The target is a VOC family protein from Actinomycetes: MMTVSVRYIVDDARVAAAFYRDHLGFRVRMEAGAGFAMLDRDDLRLLLNAPGAGGAGQGDGRRPPEPGGWNRIQLEVDDVAAARARLAEAGVELRSPVLHGNAGSQVLVADPSGNLVELFERATT
The starting binder is a nanobody, numbered sequentially from its first residue: DVQLVESGGGLVQPGGSLRLSCAASGRTSSIVTNGWFRQAPGKAREFVVAIAYDGFTYDAVSLEGRFTISRDNAKNTVYLQINSLRPEDTAVYYCASVVSEEVIRVDELSTYDYWGQGTLVTVSS

Here is the predicted structure of the unmutated complex.
């Protein structure tokens, strides 16, 4: 059985870990201060890594790694409109309205460092 | 009742390399994380590297990639490879293990349930 990991660069791993734990249903498994945290949710391992922390925090040797961009993890939810409303009430930064497509509906939110997370509700059949 | 015994310390020249070993015995199947720490004279014990049960590693002293942890599960032995040794690497090096399944704060001393006696590494000038 293999585990797939995604690494997000974050400003502070302690702050980011609390965000994913408190709002997005992740469990914190391993921490190293503000520099690093390893979380899981279902079959996804999320690695939260501050710039400069550990080998992975060194970037390409020219520039430090930084958070952001449009690539994101997708988390399936039962009701994306309800999830969006709950996150809005909790003060989470929303980056889109509910967007509807053939496969389902989605919303983009941002973590404390500006990385995107997509919440997705499958279309009913 | 896990016992850990470090070996491989000694006097080395600056720029040299050294491999430390940590042999585990007792109820080794309960170990979920191994770590290395070091304590320089007059200083607090500090985190160096850790390896999780699935082989994921994290190193706090990573700026130059000089410290590498590895594990041989068949021999119940964990290694610390130290390259490009500097006088400031002079310290007693300790291996430690975690048998808990809770959140593992790899850089905190209180996280580790079992400790070795330490092995001294002296880097001469």
């Amino acid at each position: 059985m293999m585990t797939v990991s995604v690494r997000y660069i974050v400003d502070d791993a302690r702050v980011a870990a609390a965000f994913y734990r408190d709002h997005l249903g992740f469990r914190v498994r391993m921490e190293a201060g503000a520099g690093f945290a390893m979380l899981d949710r279902d079959d996804l391992r999320l690695l939260l890594n501050a710039p400069g922390a550990g080998g992975a925090g060194q970037g390409d040797g020219r520039r430090p790694p930084e958070p952001g961009g449009w690539n994101r993890i997708q988390l399936e939810v039962d009701d994306v409109a309800a999830a969006r409303a709950r996150l809005a009430e909790a003060g989470v930064e929303l980056r889109s309205p509910v967007l509807h497509g053939n496969a389902g509906s989605q919303v983009l939110v941002a973590d404390p460092s500006g990385n995107l997370v997509e919440l997705f509700e499958r279309a009913t059949t | 009742d896990v016992q850990l015994v470090e070996s491989g310390g000694g006097l080395v020249q600056p720029g040299g390399s050294l491999r430390l070993s940590c042999a585990a015995s007792g109820r080794t199947s309960s170990i979920v994380t191994n770590g290395w720490f070091r304590q320089a004279p007059g200083k607090a014990r500090e985190f160096v590297v850790a390896i999780a049960y699935d082989g994921f590693t994290y190193d706090a002293v990573s700026l130059e990639g000089r410290f590498t942890i590895s594990r041989d599960n068949a021999k119940n032995t964990v290694y610390l490879q130290i390259n490009s040794l500097r006088p400031e690497d002079t310290a007693v090096y300790y291996c430690a293990s975690v048998v808990s399944e809770e959140v593992i704060r790899v850089d905190e001393l209180s996280t580790y349930d079992y400790w070795g006696q330490g092995t001294l590494v002296t880097v001469s000038s």
Nobody measured binding here; the structures and the effects described are all outputs of a structure prediction model.

## Round 1: T33V

This round tested a single substitution in CDR1, T33V, on the starting design. If I had to sum up T33V in a word, it'd be worse, as a prediction. The parent therefore kept Thr33. That threonine had only grazed the target's Met30, and with valine the model no longer placed the binder with confidence. Valine is close to threonine in size but lacks its hydroxyl group. So slight a contact does not explain the drop.

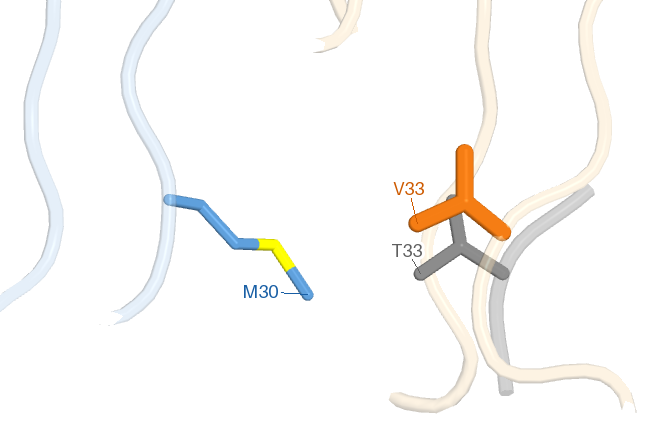
Close-up of T33V, with the old side chain in gray, the new one in orange and the target's Met30 in blue. Throughout, dashed lines are the polar contacts of just the one model drawn; some don't hold up in repeat predictions, and the text doesn't count them.

## Round 2: A52W

The substitution was A52W, in CDR2. The sequence containing A52W was predicted to bind the target more tightly, and it became the parent. Ala52 had made only a glancing contact with the target's Met30. Trp52 lay against Arg29, Met30 and Met38 in the model. A likely reason is size: a broad aromatic side chain can cover a largely hydrophobic patch that alanine is too small to reach.

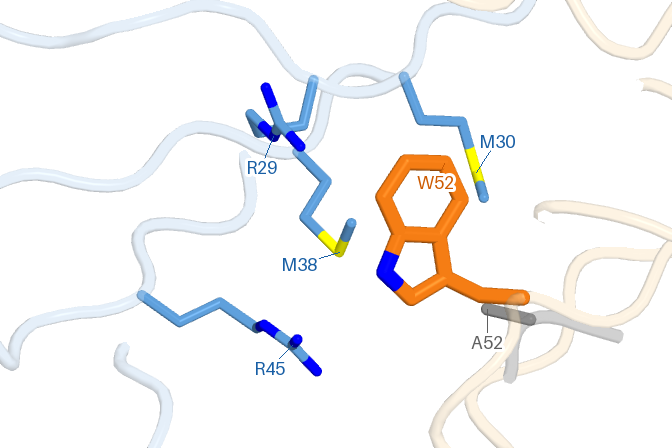
Close-up of A52W beside the target's Arg29, Met30, Met38 and Arg45.

## Round 3: T33V, F56P and V99T

Three substitutions came together: T33V in CDR1, F56P in CDR2 and V99T in CDR3. Due to this trio, the interaction was predicted to be reinforced, and all three were carried into the parent.

At position 56, the bulky Phe had covered the target's Met30, Phe36, Met38 and Leu47; the compact Pro touched Met38 and Arg45. Val33 brushed Met30, and residue 99 had no steady target contact before or after. Elsewhere, the binder's Tyr58 gained contact with Ala53 and Arg105 with Glu31, while Val61 lost Gly54.

The contacts do not say which substitution helped. T33V had been worse alone, but that was with Ala52 and Phe56 still in place.

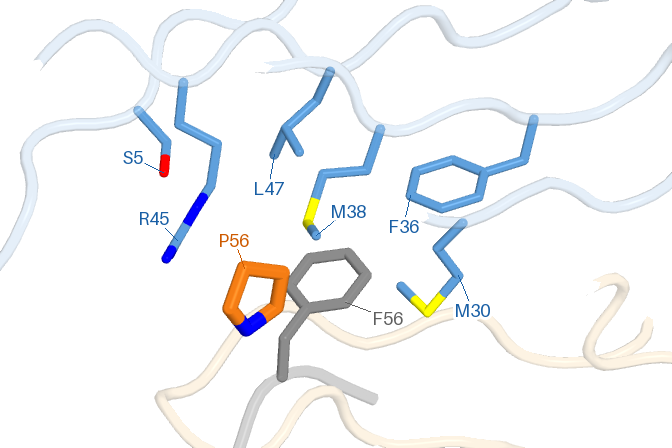
Close-up of F56P, with the target's Ser5, Met30, Phe36, Met38, Arg45 and Leu47.

## Round 4: V106I

V106I was a single substitution in CDR3. If I had to sum up V106I in a word, it'd be neutral, by the model's estimate, and the parent kept Val106. In the parent, Val106 rested on the target's Met30, and its backbone hydrogen-bonded with the backbone of Glu31. Ile106 kept both and also reached Ala32. Isoleucine is slightly larger than valine, which probably accounts for the added contact, but the extra reach brought no clear predicted gain.

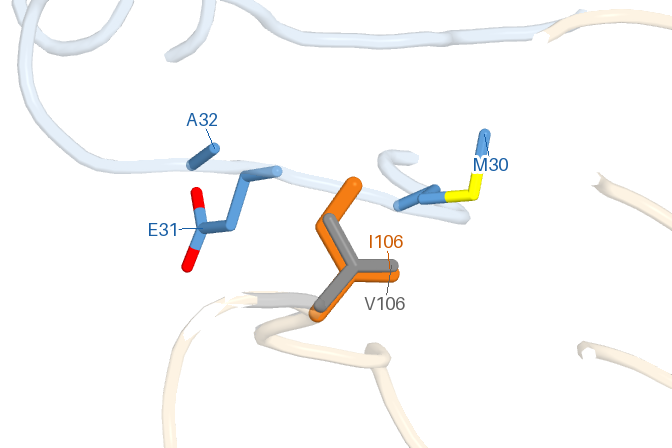
Close-up of V106I near the target's Met30, Glu31 and Ala32.

## Round 5: S100T, E102D and V106I

This round combined three CDR3 substitutions: S100T, E102D and V106I. The sequence containing them was predicted to bind the target with unchanged tightness, so none was carried forward. Residue 100 had no steady target contact in either version. Residue 102 only skimmed the target's Arg29, whether it was Glu or the shorter Asp, which carries the same negative charge. Ile106 again added Ala32 to the contacts Val106 had made. These are conservative swaps, mostly at the margin of the interface, which fits a flat result.

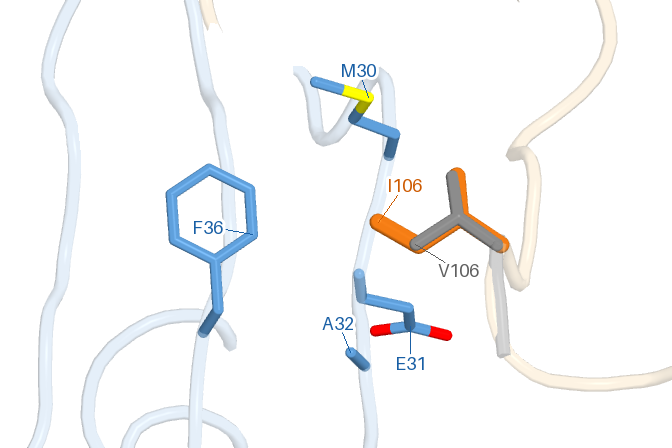
Close-up of V106I, with the target's Met30, Glu31, Ala32 and Phe36.

## Round 6: Y53W, V106I and S110A

The substitutions were Y53W in CDR2, with V106I and S110A in CDR3. Due to this set, the interaction was predicted to be reinforced, and all three joined the parent.

Ile106 made the same contacts as in the two previous rounds, with Met30, Ala32 and the backbone of Glu31. Since V106I alone had been neutral on this parent, the gain probably needed Y53W, S110A or some combination. Yet neither residue 53 nor residue 110 had a steady target contact, before or after. The one other recorded change was that Val33 now sat firmly against Met30. The contacts leave the improvement largely unexplained.

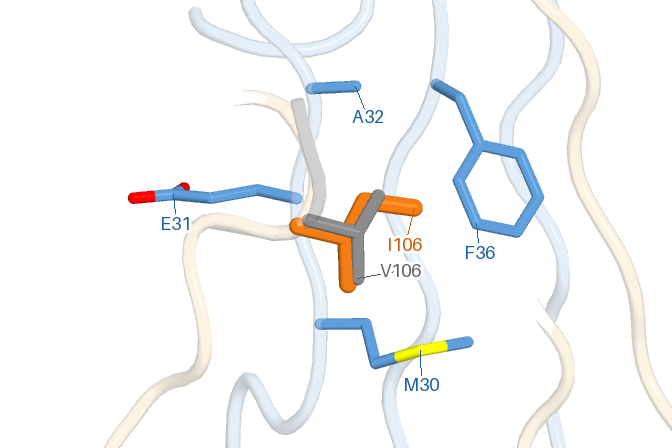
Close-up of V106I, with the target's Met30, Glu31, Ala32 and Phe36 around it.

## Round 7: D59S, I104Y and D107V

One CDR2 substitution, D59S, was joined by two in CDR3, I104Y and D107V. If I had to sum up the combination in a word, it'd be worse, and by a large predicted margin; the parent stood.

In the parent, Asp59 touched the target's Gly54, and its side chain hydrogen-bonded to the backbone of Gly55. Ile104 paired through its backbone with Arg29 and Glu31, and Asp107 lay against Ala32. The variant had no reliable placement, so there are no new contacts to compare. Two acidic side chains were lost at once, which may have contributed, but the three effects cannot be separated.

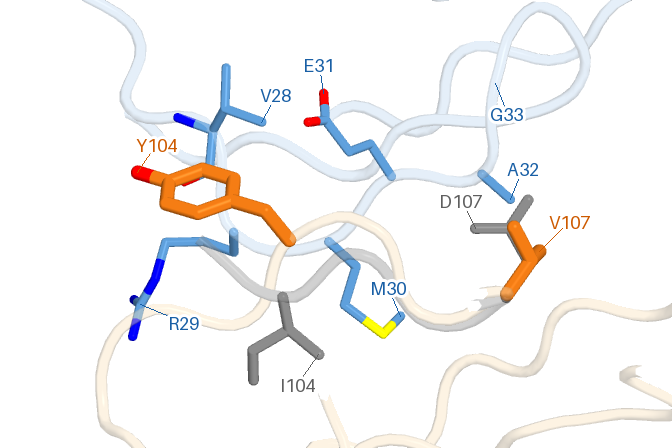
Close-up of I104Y and D107V, laid onto the earlier design's pose, with the target's Val28, Arg29, Met30, Glu31, Ala32 and Gly33.

## Round 8: D54L

D54L was a single substitution in CDR2. The sequence containing D54L was predicted to bind the target far more loosely, and the parent kept Asp54. That aspartate had formed a salt bridge with the target's Arg45. Leucine carries no charge and cannot replace it, and the model lost confidence in the whole arrangement. Because nothing else changed, the large drop can be assigned to this position, most likely to the missing negative charge.

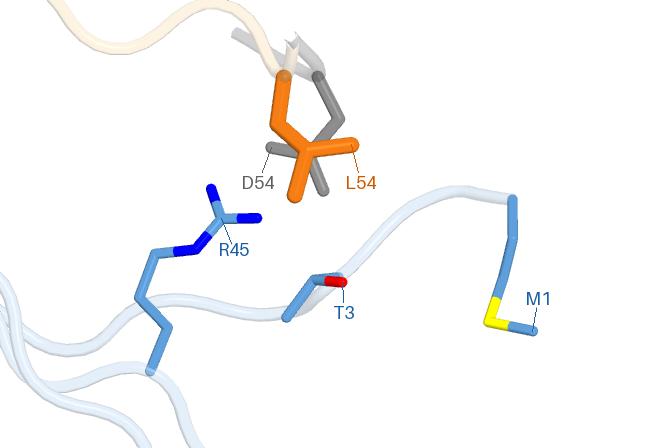
Close-up of D54L, with the target's Met1, Thr3 and Arg45.

## Round 9: I106L

The substitution was I106L, in CDR3. Due to I106L, the interaction was predicted to be undermined, plainly though not drastically, and Ile106 stayed in the parent. Leu106 kept its contact with the target's Met30 and its backbone bond with Glu31, but exchanged Ala32 for Phe36. Nearby, Ile104 gained Met30 while Val33 lost it. Leucine and isoleucine are equally large and equally greasy, so the difference probably lies in shape: isoleucine, like valine, branches right next to the backbone, and leucine branches further out.

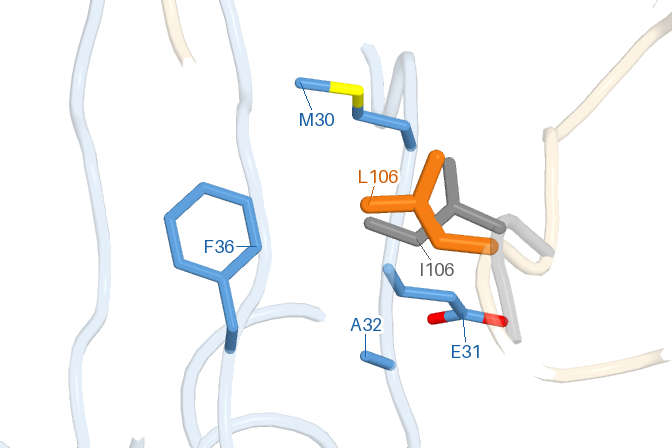
Close-up of I106L, with the target's Met30, Glu31, Ala32 and Phe36.

## Round 10: W52T, T57V and I104W

This round joined W52T and T57V in CDR2 with I104W in CDR3. If I had to sum up the three in a word, it'd be worse, again by a large predicted margin, and the parent was unchanged. Trp52 had covered the target's Arg29, Met30 and Met38; Thr57 had only skimmed Phe36; Ile104 had paired through its backbone with Arg29 and Glu31. The model found no dependable pose for the variant. Threonine is far too small to cover what tryptophan did, a plausible part of the loss, though the round does not isolate it.

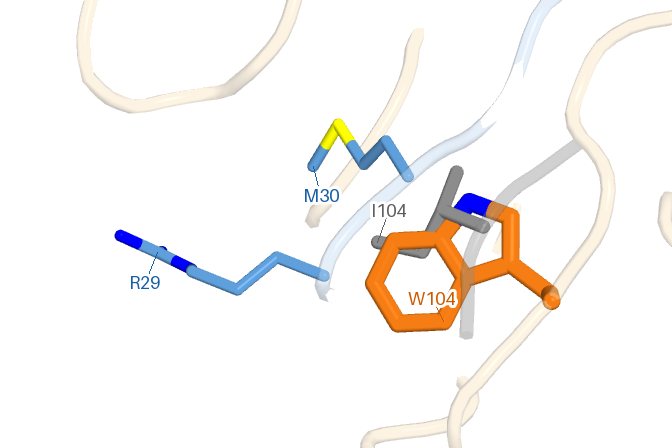
Close-up of I104W, with the target's Arg29 and Met30.

## Round 11: P56Y, Y58F and R105L

P56Y and Y58F fell in CDR2, and R105L in CDR3. The sequence containing all three was predicted to bind the target far more loosely, so the parent stood. Pro56 had touched the target's Met38 and Arg45, Tyr58 had nestled among Ala32, Gly35, Phe36 and Ala53, and Arg105 had held a salt bridge with Glu31. No trustworthy pose came out for the variant. Leucine cannot form that salt bridge, which may be part of the reason, but the blame cannot be divided.

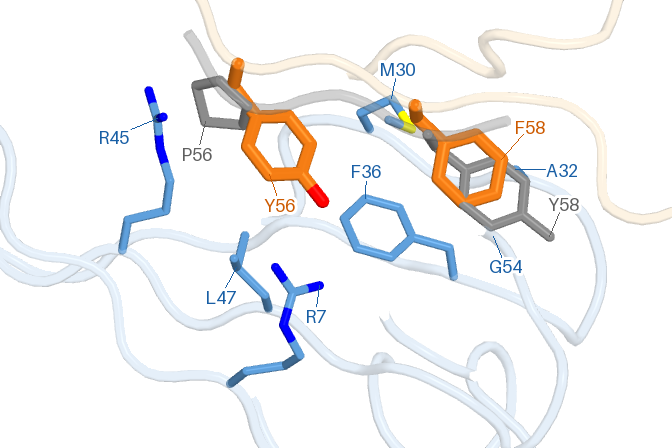
Close-up of Y58F and P56Y, with the target's Arg7, Met30, Ala32, Phe36, Arg45, Leu47 and Gly54.

## Round 12: Y58R, E101P and D107E

The substitutions were Y58R in CDR2, with E101P and D107E in CDR3. Due to this trio, the interaction was predicted to be severely undermined, and none was kept. Tyr58 had the contacts described in the previous round, Glu101 had only brushed the target's Arg29, and Asp107 had lain against Ala32. The variant's placement was too uncertain to read. Arginine puts a charge where an aromatic ring had met mostly small or hydrophobic residues, a likely poor match, though Y58R was not tested alone.

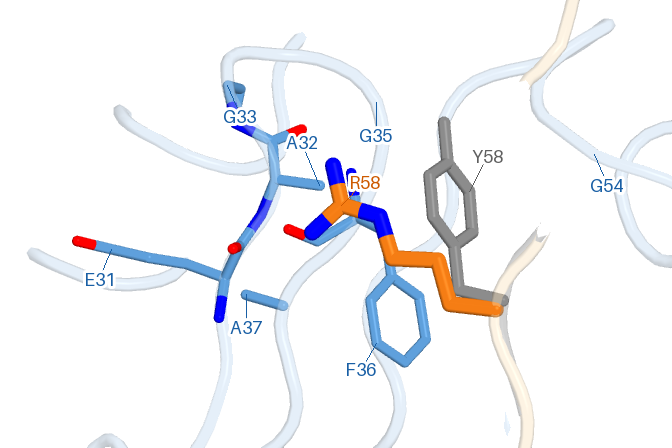
Close-up of Y58R, laid onto the earlier design's pose, with the target's Glu31, Ala32, Gly33, Gly35, Phe36, Ala37 and Gly54.

## Round 13: P56R

P56R was a single substitution in CDR2. If I had to sum up P56R in a word, it'd be worse, with a large predicted loss, and Pro56 remained in the parent. Pro56 had rested on the target's Met38 and Arg45. With arginine there, the model could not settle the complex. The probable reason is charge: a positive side chain was introduced beside the target's own positive Arg45.

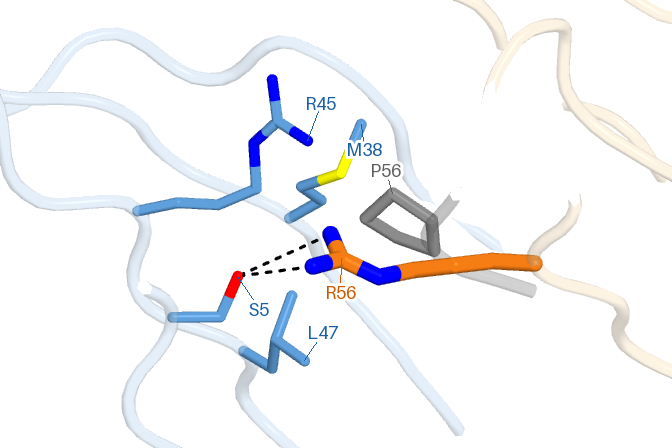
Close-up of P56R, with the target's Ser5, Met38, Arg45 and Leu47.

## Round 14: W52F, P56W and R105H

W52F and P56W in CDR2 were combined with R105H in CDR3. The sequence containing them was predicted to bind the target far more loosely, and the parent held. Here the contacts could still be read. Phe52 kept the target's Met30 and Met38 but lost Arg29. Trp56 gained Met30 and Phe36 but gave up Arg45. His105 kept only a hydrogen bond to Glu31 in place of the salt bridge, and Val33 lost Met30. The weaker link to Glu31 may matter, but no single change can be held responsible.

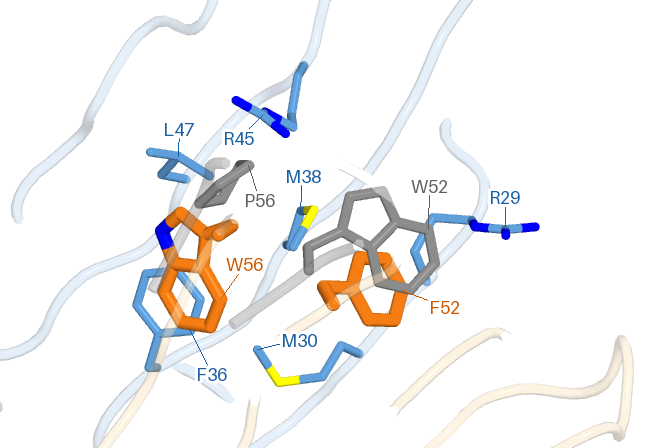
Close-up of P56W and W52F, with the target's Arg29, Met30, Phe36, Met38, Arg45 and Leu47.

## Round 15: Y58Q, I104L and I106N

Y58Q in CDR2 was joined by I104L and I106N in CDR3. Due to these substitutions, the interaction was predicted to be severely undermined, and the parent was kept. It lost the aromatic ring of Tyr58 and the greasy side chain of Ile106, which had covered the target's Met30 and Ala32. The model gave no dependable placement. Polar asparagine is probably a poor partner for those two residues, but the three changes were not separated.

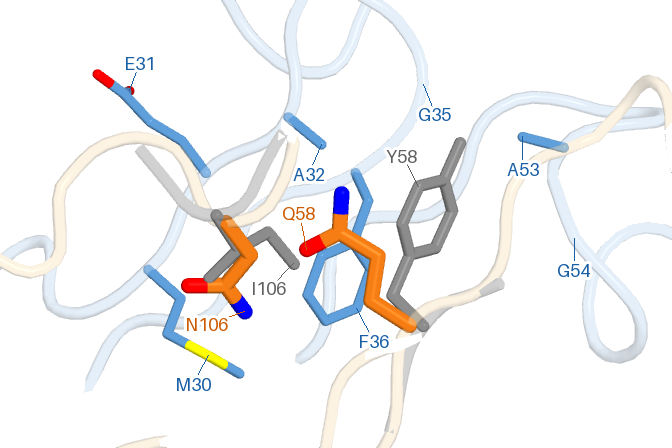
Close-up of Y58Q and I106N, laid onto the earlier design's pose, with the target's Met30, Glu31, Ala32, Gly35, Phe36, Ala53 and Gly54.

## The overall best

The best design was the parent set in round 6, carrying T33V, A52W, Y53W, F56P, V99T, V106I and S110A. It was predicted to bind far better than the starting nanobody.

Final sequence: DVQLVESGGGLVQPGGSLRLSCAASGRTSSIVVNGWFRQAPGKAREFVVAIWWDGPTYDAVSLEGRFTISRDNAKNTVYLQINSLRPEDTAVYYCASVTSEEVIRIDELATYDYWGQGTLVTVSS

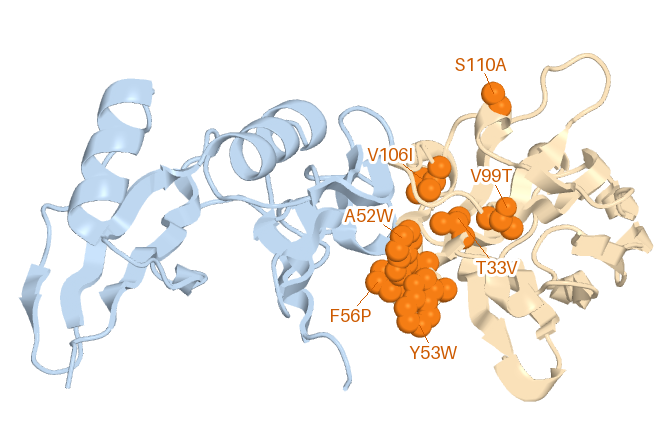
The whole final complex, with the target in pale blue, the binder in pale orange and the side chains that differ from the start as orange spheres.

## What this target wants from a binder

The predictions favor matching the target's charges. Position 54 should be acidic to meet Arg45; losing that charge alone was very costly. Position 105 is best left as Arg facing Glu31, since Leu and His appeared only in failing groups.

They also favor covering the hydrophobic patch around Met30 and Met38. Trp at 52 helped on its own, while Phe and Thr there were tested only in losing combinations. Position 106 wants a greasy side chain branched next to the backbone: Val and Ile were about equal, and Leu was worse.

At 56, Pro came in with a winning group, and Arg should be avoided near Arg45. Tyr58, Asp59, Ile104 and Asp107 are best kept, with less certainty, because every replacement was tested in company. Val33 seems to depend on its surroundings, having lost alone and later been carried in a winning group. The benefit of round 6 remains a reminder that residues away from the contacts can matter in ways the contacts do not show.